Shaping a nanobody against acyl carrier protein

How do you get a grip on a surface where charged side chains, oily groups and bare backbone lie side by side? Each wants a different partner, and the polar ones already have water for company. That is our problem on a patch of helices and loops in acyl carrier protein from Pseudomonadota. Every structure and binding effect here is computed, and none is measured.

Here is the target: MNQAQQDITNTIIDYIKQHADEVSVTEHSNFVTEGLLDSFAILSLIMTLESEFSIKFTPIELADSSLQVVGGLAAAALAKMTSN

And here is our starting nanobody: EVQLVESGGGLVQPGGSLRLSCAASGFTFSGFNMYWVRQAPGKGLEWVATILKSGRFTYYVDSVKGRFTISRDNAKKSLYLQMNSLRAEDTAVYYCARAKGPIPTGLGSPDALDYRGQGTLVTVSS

Predicted complex (target, then binder):
């Protein structure tokens, strides 16, 4: 079901728009290489997702560079929501 | 002690509406994702809807989308299911249920639940 992925994606986009001046954020944006969020804001984003969607990321998962892209992070969060 | 008490079931004609309620006690209601599940006569449990703990995000099985609305009131420790445009295939015992851990969205395995109530019967019959 894509509704949950869309909810997560929108949550990430809204978070980035609140923490950066950039108004053009999409699921394809890389918030690390585009400089949209600093290290603290990235950690805070992860904690926001963990709280809102009742999930937990491991340090190994967070080292995956595909999670630096909005859509990649949303897909990883969705996978966590559907696993034990 | 965890308690979930469903109410609001009854006999209704096709096309009718019912609103189910669930009163929760014995746990921090606002800390848990909540579900409605149902069991039709002679069948297994079927996931119907999920609402996440803040109430901001809801998910439904395809057969009820656009007809059913799950909601919660964390201050009243209550979960609701508004059921509109009811059909004969909606006939079931409906259970309010609490999630064990990280909640699967849209998929709702009955095995992901750690508690459910006694249920309330909904019969849709012409």
């Amino acid at each position: 079901m894509n509704q949950a992925q869309q909810d997560i994606t929108n949550t990430i986009i809204d978070y980035i728009k609140q923490h950066a001046d950039e108004v053009s954020v999409t699921e394809h944006s890389n918030f690390v290489t585009e400089g949209l969020l600093d290290s603290f804001a990235i950690l805070s984003l992860i904690m926001t997702l963990e709280s809102e969607f009742s999930i937990k990321f491991t340090p190994i998962e967070l080292a995956d560079s595909s999670l630096q892209v909005v859509g990649g992070l949303a897909a990883a969060a969705l996978a966590k929501m559907t696993s034990n | 002690e965890v308690q979930l008490v469903e109410s609001g079931g009854g006999l209704v004609q096709p096309g009718g509406s019912l609103r189910l309620s669930c009163a929760a006690s014995g746990f921090t209601f606002s800390g848990f994702n909540m579900y409605w599940v149902r069991q039709a006569p002679g069948k297994g449990l079927e996931w119907v809807a999920t609402i996440l703990k803040s109430g901001r995000f809801t998910y439904y099985v395809d057969s009820v989308k656009g007809r059913f609305t799950i909601s919660r009131d964390n201050a009243k420790k209550s979960l609701y299911l508004q059921m509109n445009s009811l059909r004969a295939e909606d006939t079931a015992v409906y259970y309010c249920a609490r999630a064990k851990g990280p909640i699967p969205t849209g998929l709702g395995s009955p095995d992901a639940l750690d508690y459910r109530g006694q249920g309330t019967l909904v019969t849709v019959s012409s």

Numbering runs sequentially along each chain, with no antibody scheme. Each mutant is compared with the best design so far, which we call the template.

We begin in the nanobody's CDR3 loop with Pro104 to Ala, Leu107 to Ile and Gly108 to Tyr, which our model estimates boost binding. The old residues hardly engage the target. Now Ala104 and Ile107 make backbone-to-backbone hydrogen bonds with target Ser54 and Met81 respectively, Ile107 rests against that methionine, and Tyr108 meets target Thr82. Replacing proline frees a backbone NH, which may help, though we cannot divide the credit. This becomes the template.

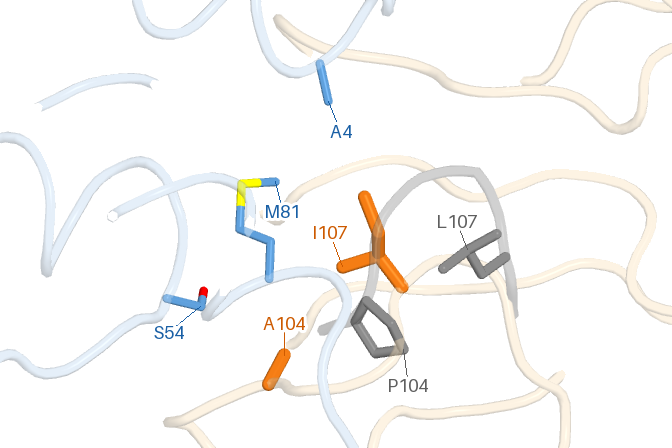
Pro104 to Ala and Leu107 to Ile near target Ala4, Ser54 and Met81, the old binder laid onto the new pose, with old side chains gray, new ones orange and target residues blue. The close-ups each come from a single predicted structure, whose polar contacts are dashed; some don't hold up in repeat predictions, and the text doesn't count them.

Phe57 to Tyr in CDR2, with Tyr108 to Gly, is likely detrimental to binding. Tyr57 keeps the ring's contacts with target Asp7, Glu52 and Phe53 and adds a hydrogen bond to that glutamate. But Gly108 gives up target Thr82, and backbone bonds to target Ser54 and Ser83 disappear, losses that may outweigh the gain. We keep the template.

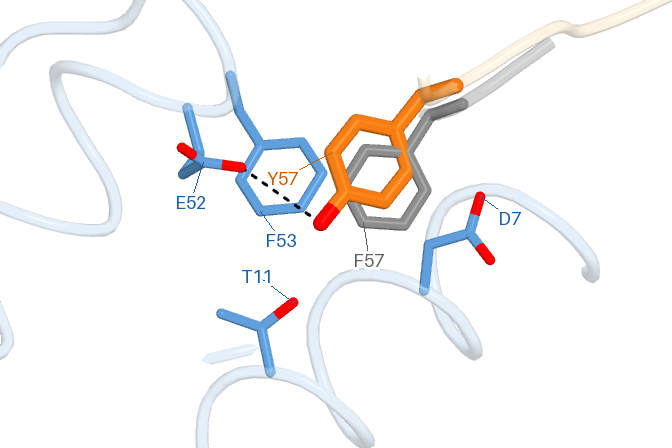
Phe57 to Tyr beside target Asp7, Thr11, Glu52 and Phe53.

For Tyr59 to Arg in CDR2 and Gly106 to Glu in CDR3, the model predicts greatly impaired binding. In the template, Tyr59 lies against target Gln3, Ala4 and Asp7, hydrogen bonding to the aspartate, while Gly106 pairs with the backbone of target Met81 and Ser83. The mutant cannot be placed reliably, and disturbing either anchor could be why.

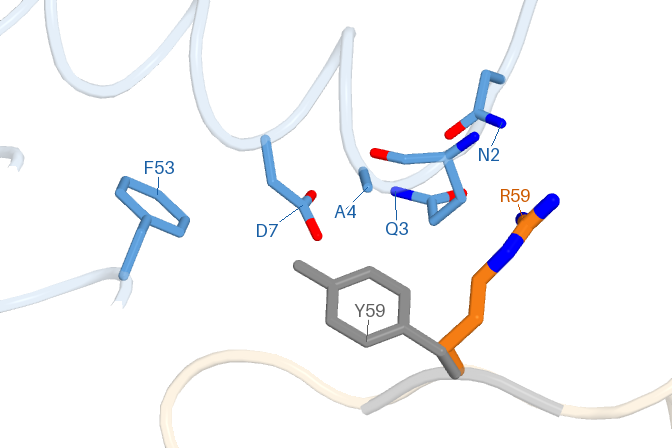
Tyr59 to Arg, laid onto the earlier pose, near target Gln3, Ala4 and Asp7.

Our model estimates that Asn33 to Asp in CDR1, with Pro102 to Asp in CDR3, sharply diminishes binding. Asn33 normally hydrogen bonds to target Ser54, which Pro102 grazes. No dependable pose emerges, perhaps because the new carboxylates are costly to strip of water.

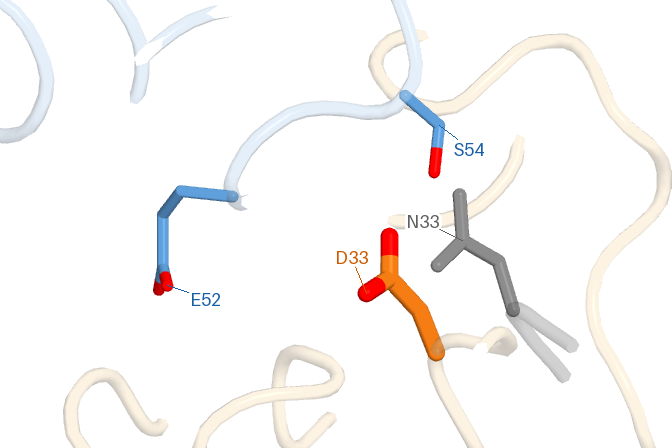
Asn33 to Asp near target Glu52 and Ser54.

Pairing Phe57 to Tyr with Ile107 to Leu is likely very harmful to binding. Tyr57 retains the ring's packing and adds a hydrogen bond to target Thr11, while Leu107 meets target Met81 as isoleucine does. The contacts do not explain the drop, and the template stands.

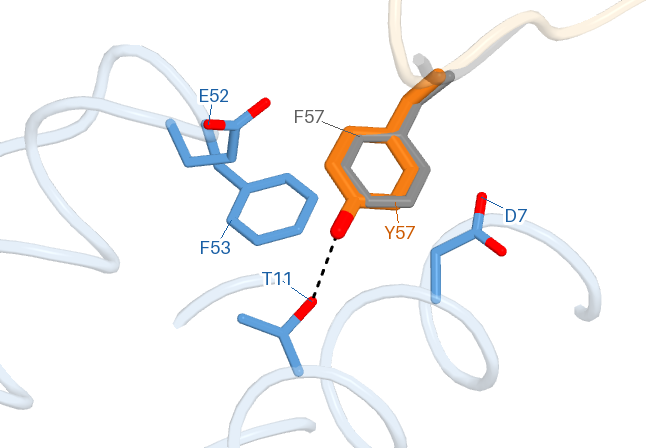
Phe57 to Tyr among target Asp7, Thr11, Glu52 and Phe53.

For Lys53 to Gln in CDR2 and Pro102 to Tyr, the prediction is much weaker binding. Both original residues only brush target Ser54, with Lys53 also near target Ser51. The mutant has no trustworthy pose, so the cause stays open, but a light contact evidently does not guarantee that a position is free to change.

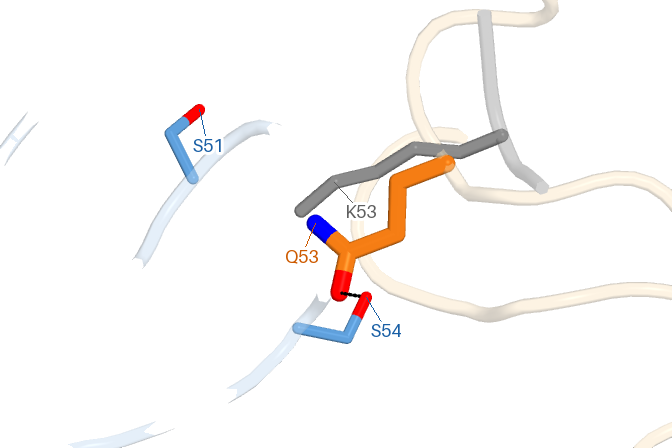
Lys53 to Gln near target Ser51 and Ser54.

Our model estimates that Ser54 to Phe and Arg56 to Lys, both in the binder's CDR2, strengthen binding. Phe54 lies against target Glu52, which the serine scarcely reaches, while Lys56 loses arginine's salt bridge to that glutamate. Plausibly, covering the glutamate's carbon chain is worth more than an ion pair competing with water. Both edits enter the template.

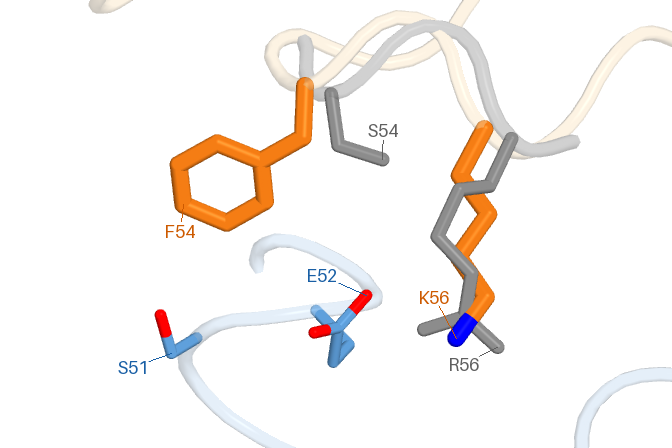
Binder Ser54 to Phe and Arg56 to Lys beside target Ser51 and Glu52.

Leu52 to Phe in CDR2, with Gly106 to Ala and Tyr108 to Leu, is likely a severe setback for binding. In the template these positions meet target Phe53, the Ser83 backbone and Thr82, respectively. The model finds no convincing arrangement for the mutant. Crowding at binder position 52 or 106 is one possibility, and losing the tyrosine ring is another.

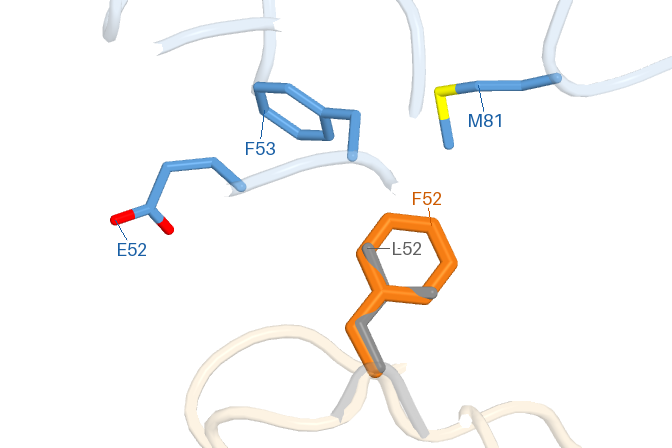
Leu52 to Phe, laid onto the earlier pose, near target Glu52, Phe53 and Met81.

For Asn33 to Ile, with Pro110 to Val in CDR3, the model predicts improved binding. Ile33 gives up the hydrogen bond to target Ser54, and position 110 has no lasting contact either way. Elsewhere, binder Leu52 and Ala104 settle against target Met81, while Ile103 leaves target Ile55. The benefit may therefore be indirect, through a closer fit around the methionine. We carry both edits forward.

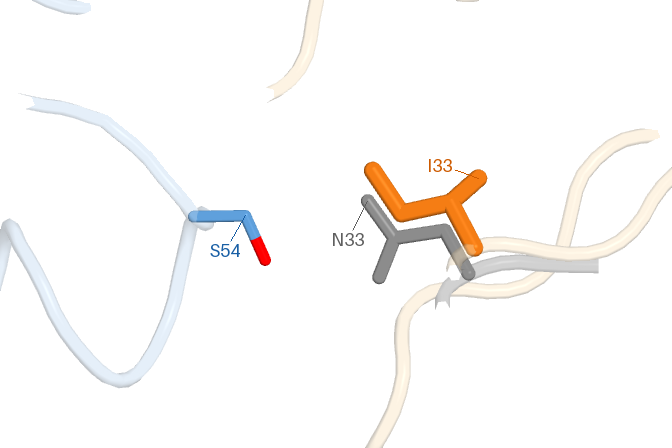
Asn33 to Ile beside target Ser54.

By our model's estimate, Phe54 to Ser, Phe57 to Ser and Ile107 to Gln greatly reduce binding. The original side chains cover target Glu52, Asp7, Phe53 and Met81. With polar replacements there is no credible pose, probably because so much nonpolar surface goes at once.

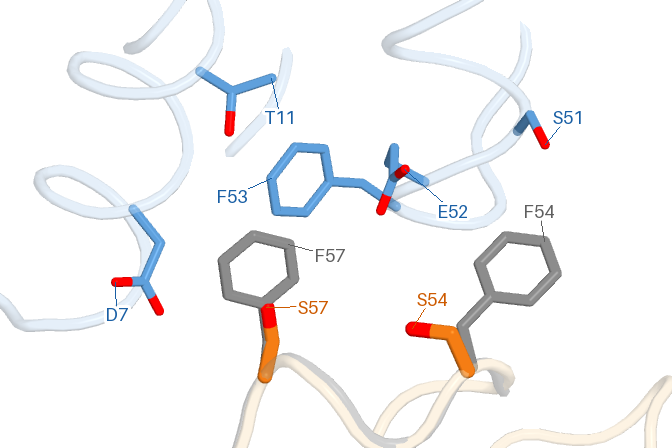
Phe57 to Ser and Phe54 to Ser, laid onto the earlier pose, near target Asp7, Glu52 and Phe53.

Ile33 to Leu, Tyr59 to Thr and, in CDR3, Ile103 to Phe are likely very damaging to binding. The isoleucines only skim the target around its Ser54, whereas Tyr59 holds the helix bearing target Asp7. Threonine's shorter reach is a reasonable suspect, but the mutant's placement is too uncertain to tell.

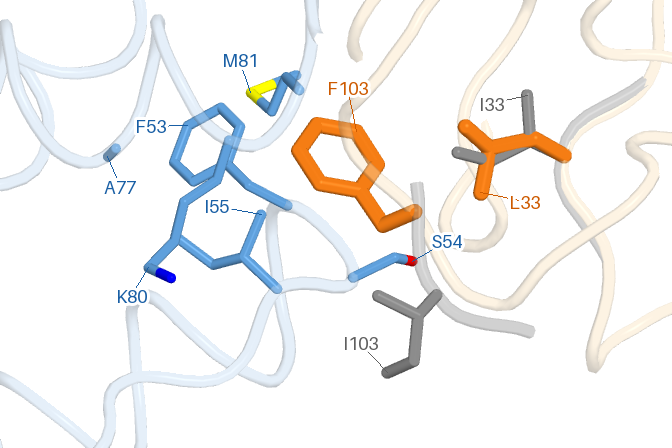
Ile103 to Phe and Ile33 to Leu, laid onto the earlier pose, near target Ser54, Ile55 and Met81.

For Phe54 to Ser, with Ser109 to Asn in CDR3, the computed result is impaired binding. The new serine hardly reaches target Glu52, Asn109 loses a faint contact with target Asn84, and binder Leu52 and Ala104 come away from target Met81. This fits a useful role for the ring, which we keep.

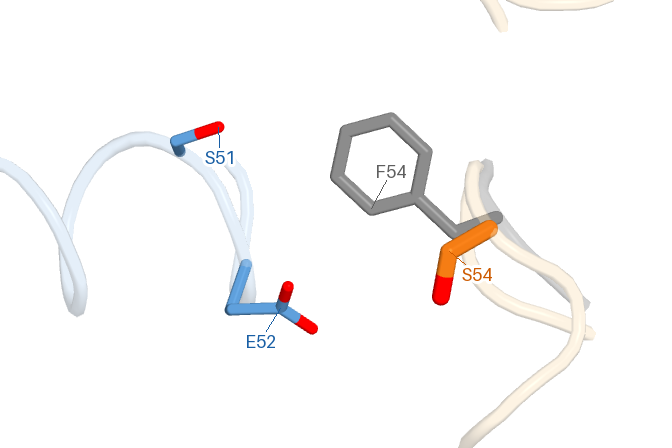
Phe54 to Ser near target Ser51 and Glu52.

Our model estimates that Thr105 to Trp and Gly106 to Leu, both in CDR3, weaken binding substantially. Tryptophan, like threonine, makes only glancing contact. Leu106 leans on target Thr82 but lacks glycine's backbone bonds to target Met81 and Ser83, and binder Leu52 and Ala104 again lose the methionine. Added bulk may keep the backbones apart.

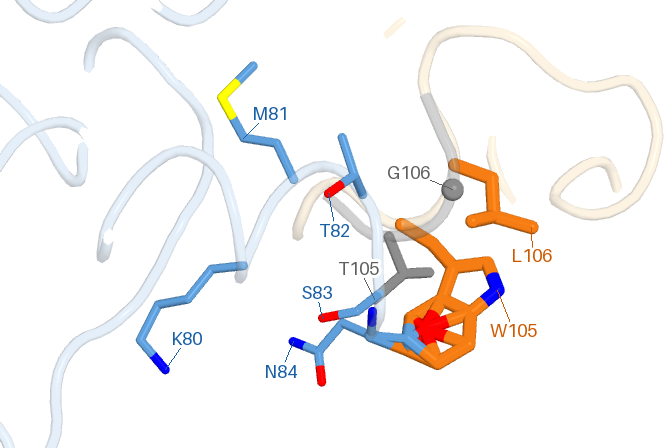
Gly106 to Leu and Thr105 to Trp along target Lys80 through Asn84.

Ile103 to His with Thr105 to His is likely about neutral for binding. His103 stays loosely near target Ser54, brushing target Lys56 in place of Ile55, and His105 skims target Lys80, Met81 and Ser83 just as threonine does. Little changes, and we retain the template.

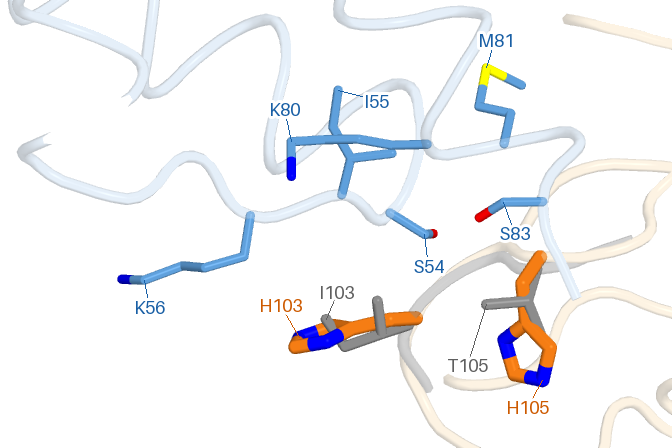
Thr105 to His and Ile103 to His near target Ser54, Lys56, Lys80 and Met81.

For Ile103 to Glu and Ala112 to Gly, both in CDR3, the model predicts stronger binding. Glu103 trades light contacts for packing against target Lys56, where the opposite charges may help, although no salt bridge is seen. Position 112 makes no steady contact before or after, and binder Tyr108 gains target Asn2. This is our new template.

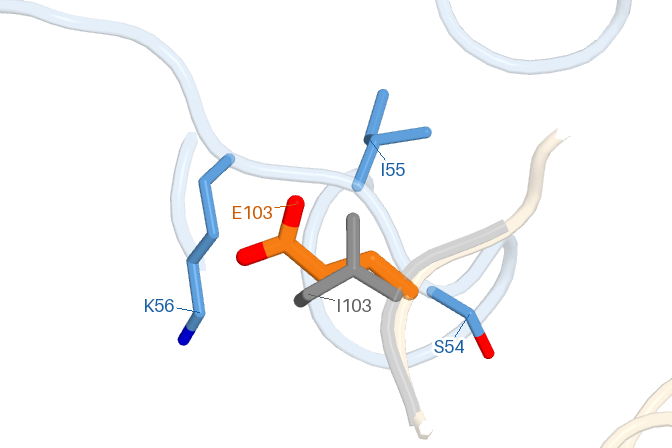
Ile103 to Glu beside target Ser54, Ile55 and Lys56.

Our model estimates that Phe54 to Ser, Thr58 to Ala and Glu103 to Ile diminish binding. The serine hydrogen bonds to target Glu52 instead of covering it, Ile103 lets go of target Lys56, and position 58 in CDR2 stays off the target. Binder Phe57 picks up contact with the glutamate, but the gains apparently fall short of the losses.

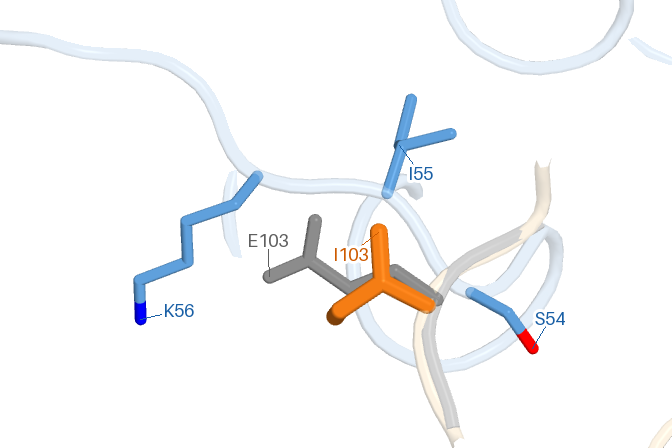
Glu103 to Ile beside target Ser54, Ile55 and Lys56.

Leu52 to Ala with Ala104 to Tyr is likely highly detrimental to binding. Ala52 keeps target Phe53 and meets Glu52 but loses Met81, while Tyr104 leaves target Ser54 and Met81 for Ser83 and Asn84. The whole nanobody shifts, pulling its Phe57 off target Asp7 and its Tyr59 off target Gln3 and Ala4. Perhaps tyrosine cannot fit where alanine sits.

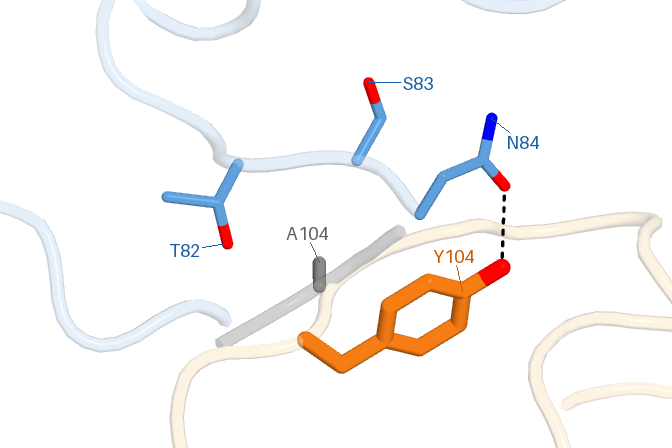
Ala104 to Tyr near target Thr82, Ser83 and Asn84, with the old binder laid onto the new pose.

The best design overall is therefore the template that gains Glu103 and Gly112, on top of Ile33, Phe54, Lys56, Ala104, Ile107, Tyr108 and Val110. It is predicted to bind far better than the start, with a confidently modelled interface.

Its sequence is: EVQLVESGGGLVQPGGSLRLSCAASGFTFSGFIMYWVRQAPGKGLEWVATILKFGKFTYYVDSVKGRFTISRDNAKKSLYLQMNSLRAEDTAVYYCARAKGPEATGIYSVDGLDYRGQGTLVTVSS

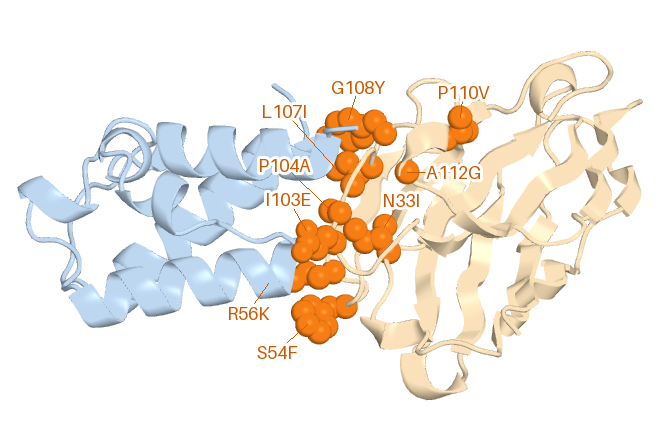
The whole final complex, with the target pale blue, the binder pale orange and side chains that differ from the start as orange spheres.

So what does this target want? Our edits come in groups, so the lessons for single positions are inferences. In CDR2, the predictions favor a nonpolar, largely aromatic face: Leu52 against target Phe53 and Met81, Phe54 over target Glu52, and Phe57 against target Asp7 and Phe53. Tyr59 adds a ring that lies along the target's first helix and a hydrogen bond to its Asp7.

In CDR3, they favor small residues, Ala104 and Gly106, that let backbone pair with backbone at target Ser54, Met81 and Ser83. Around these go an acidic Glu103 beside target Lys56, a branched Ile107 on target Met81, and Tyr108, which rests on target Thr82 and hydrogen bonds to target Asn2 and the Ala4 backbone.

The predictions disfavor designs that enlarge binder position 104 or 106, strip the rings from 54, 57, 59 or 108, resize Leu52, or replace Pro102. Nor do they reliably reward an extra side-chain hydrogen bond, as the Tyr57 mutants show. What they favor is close packing with the backbone pairing intact.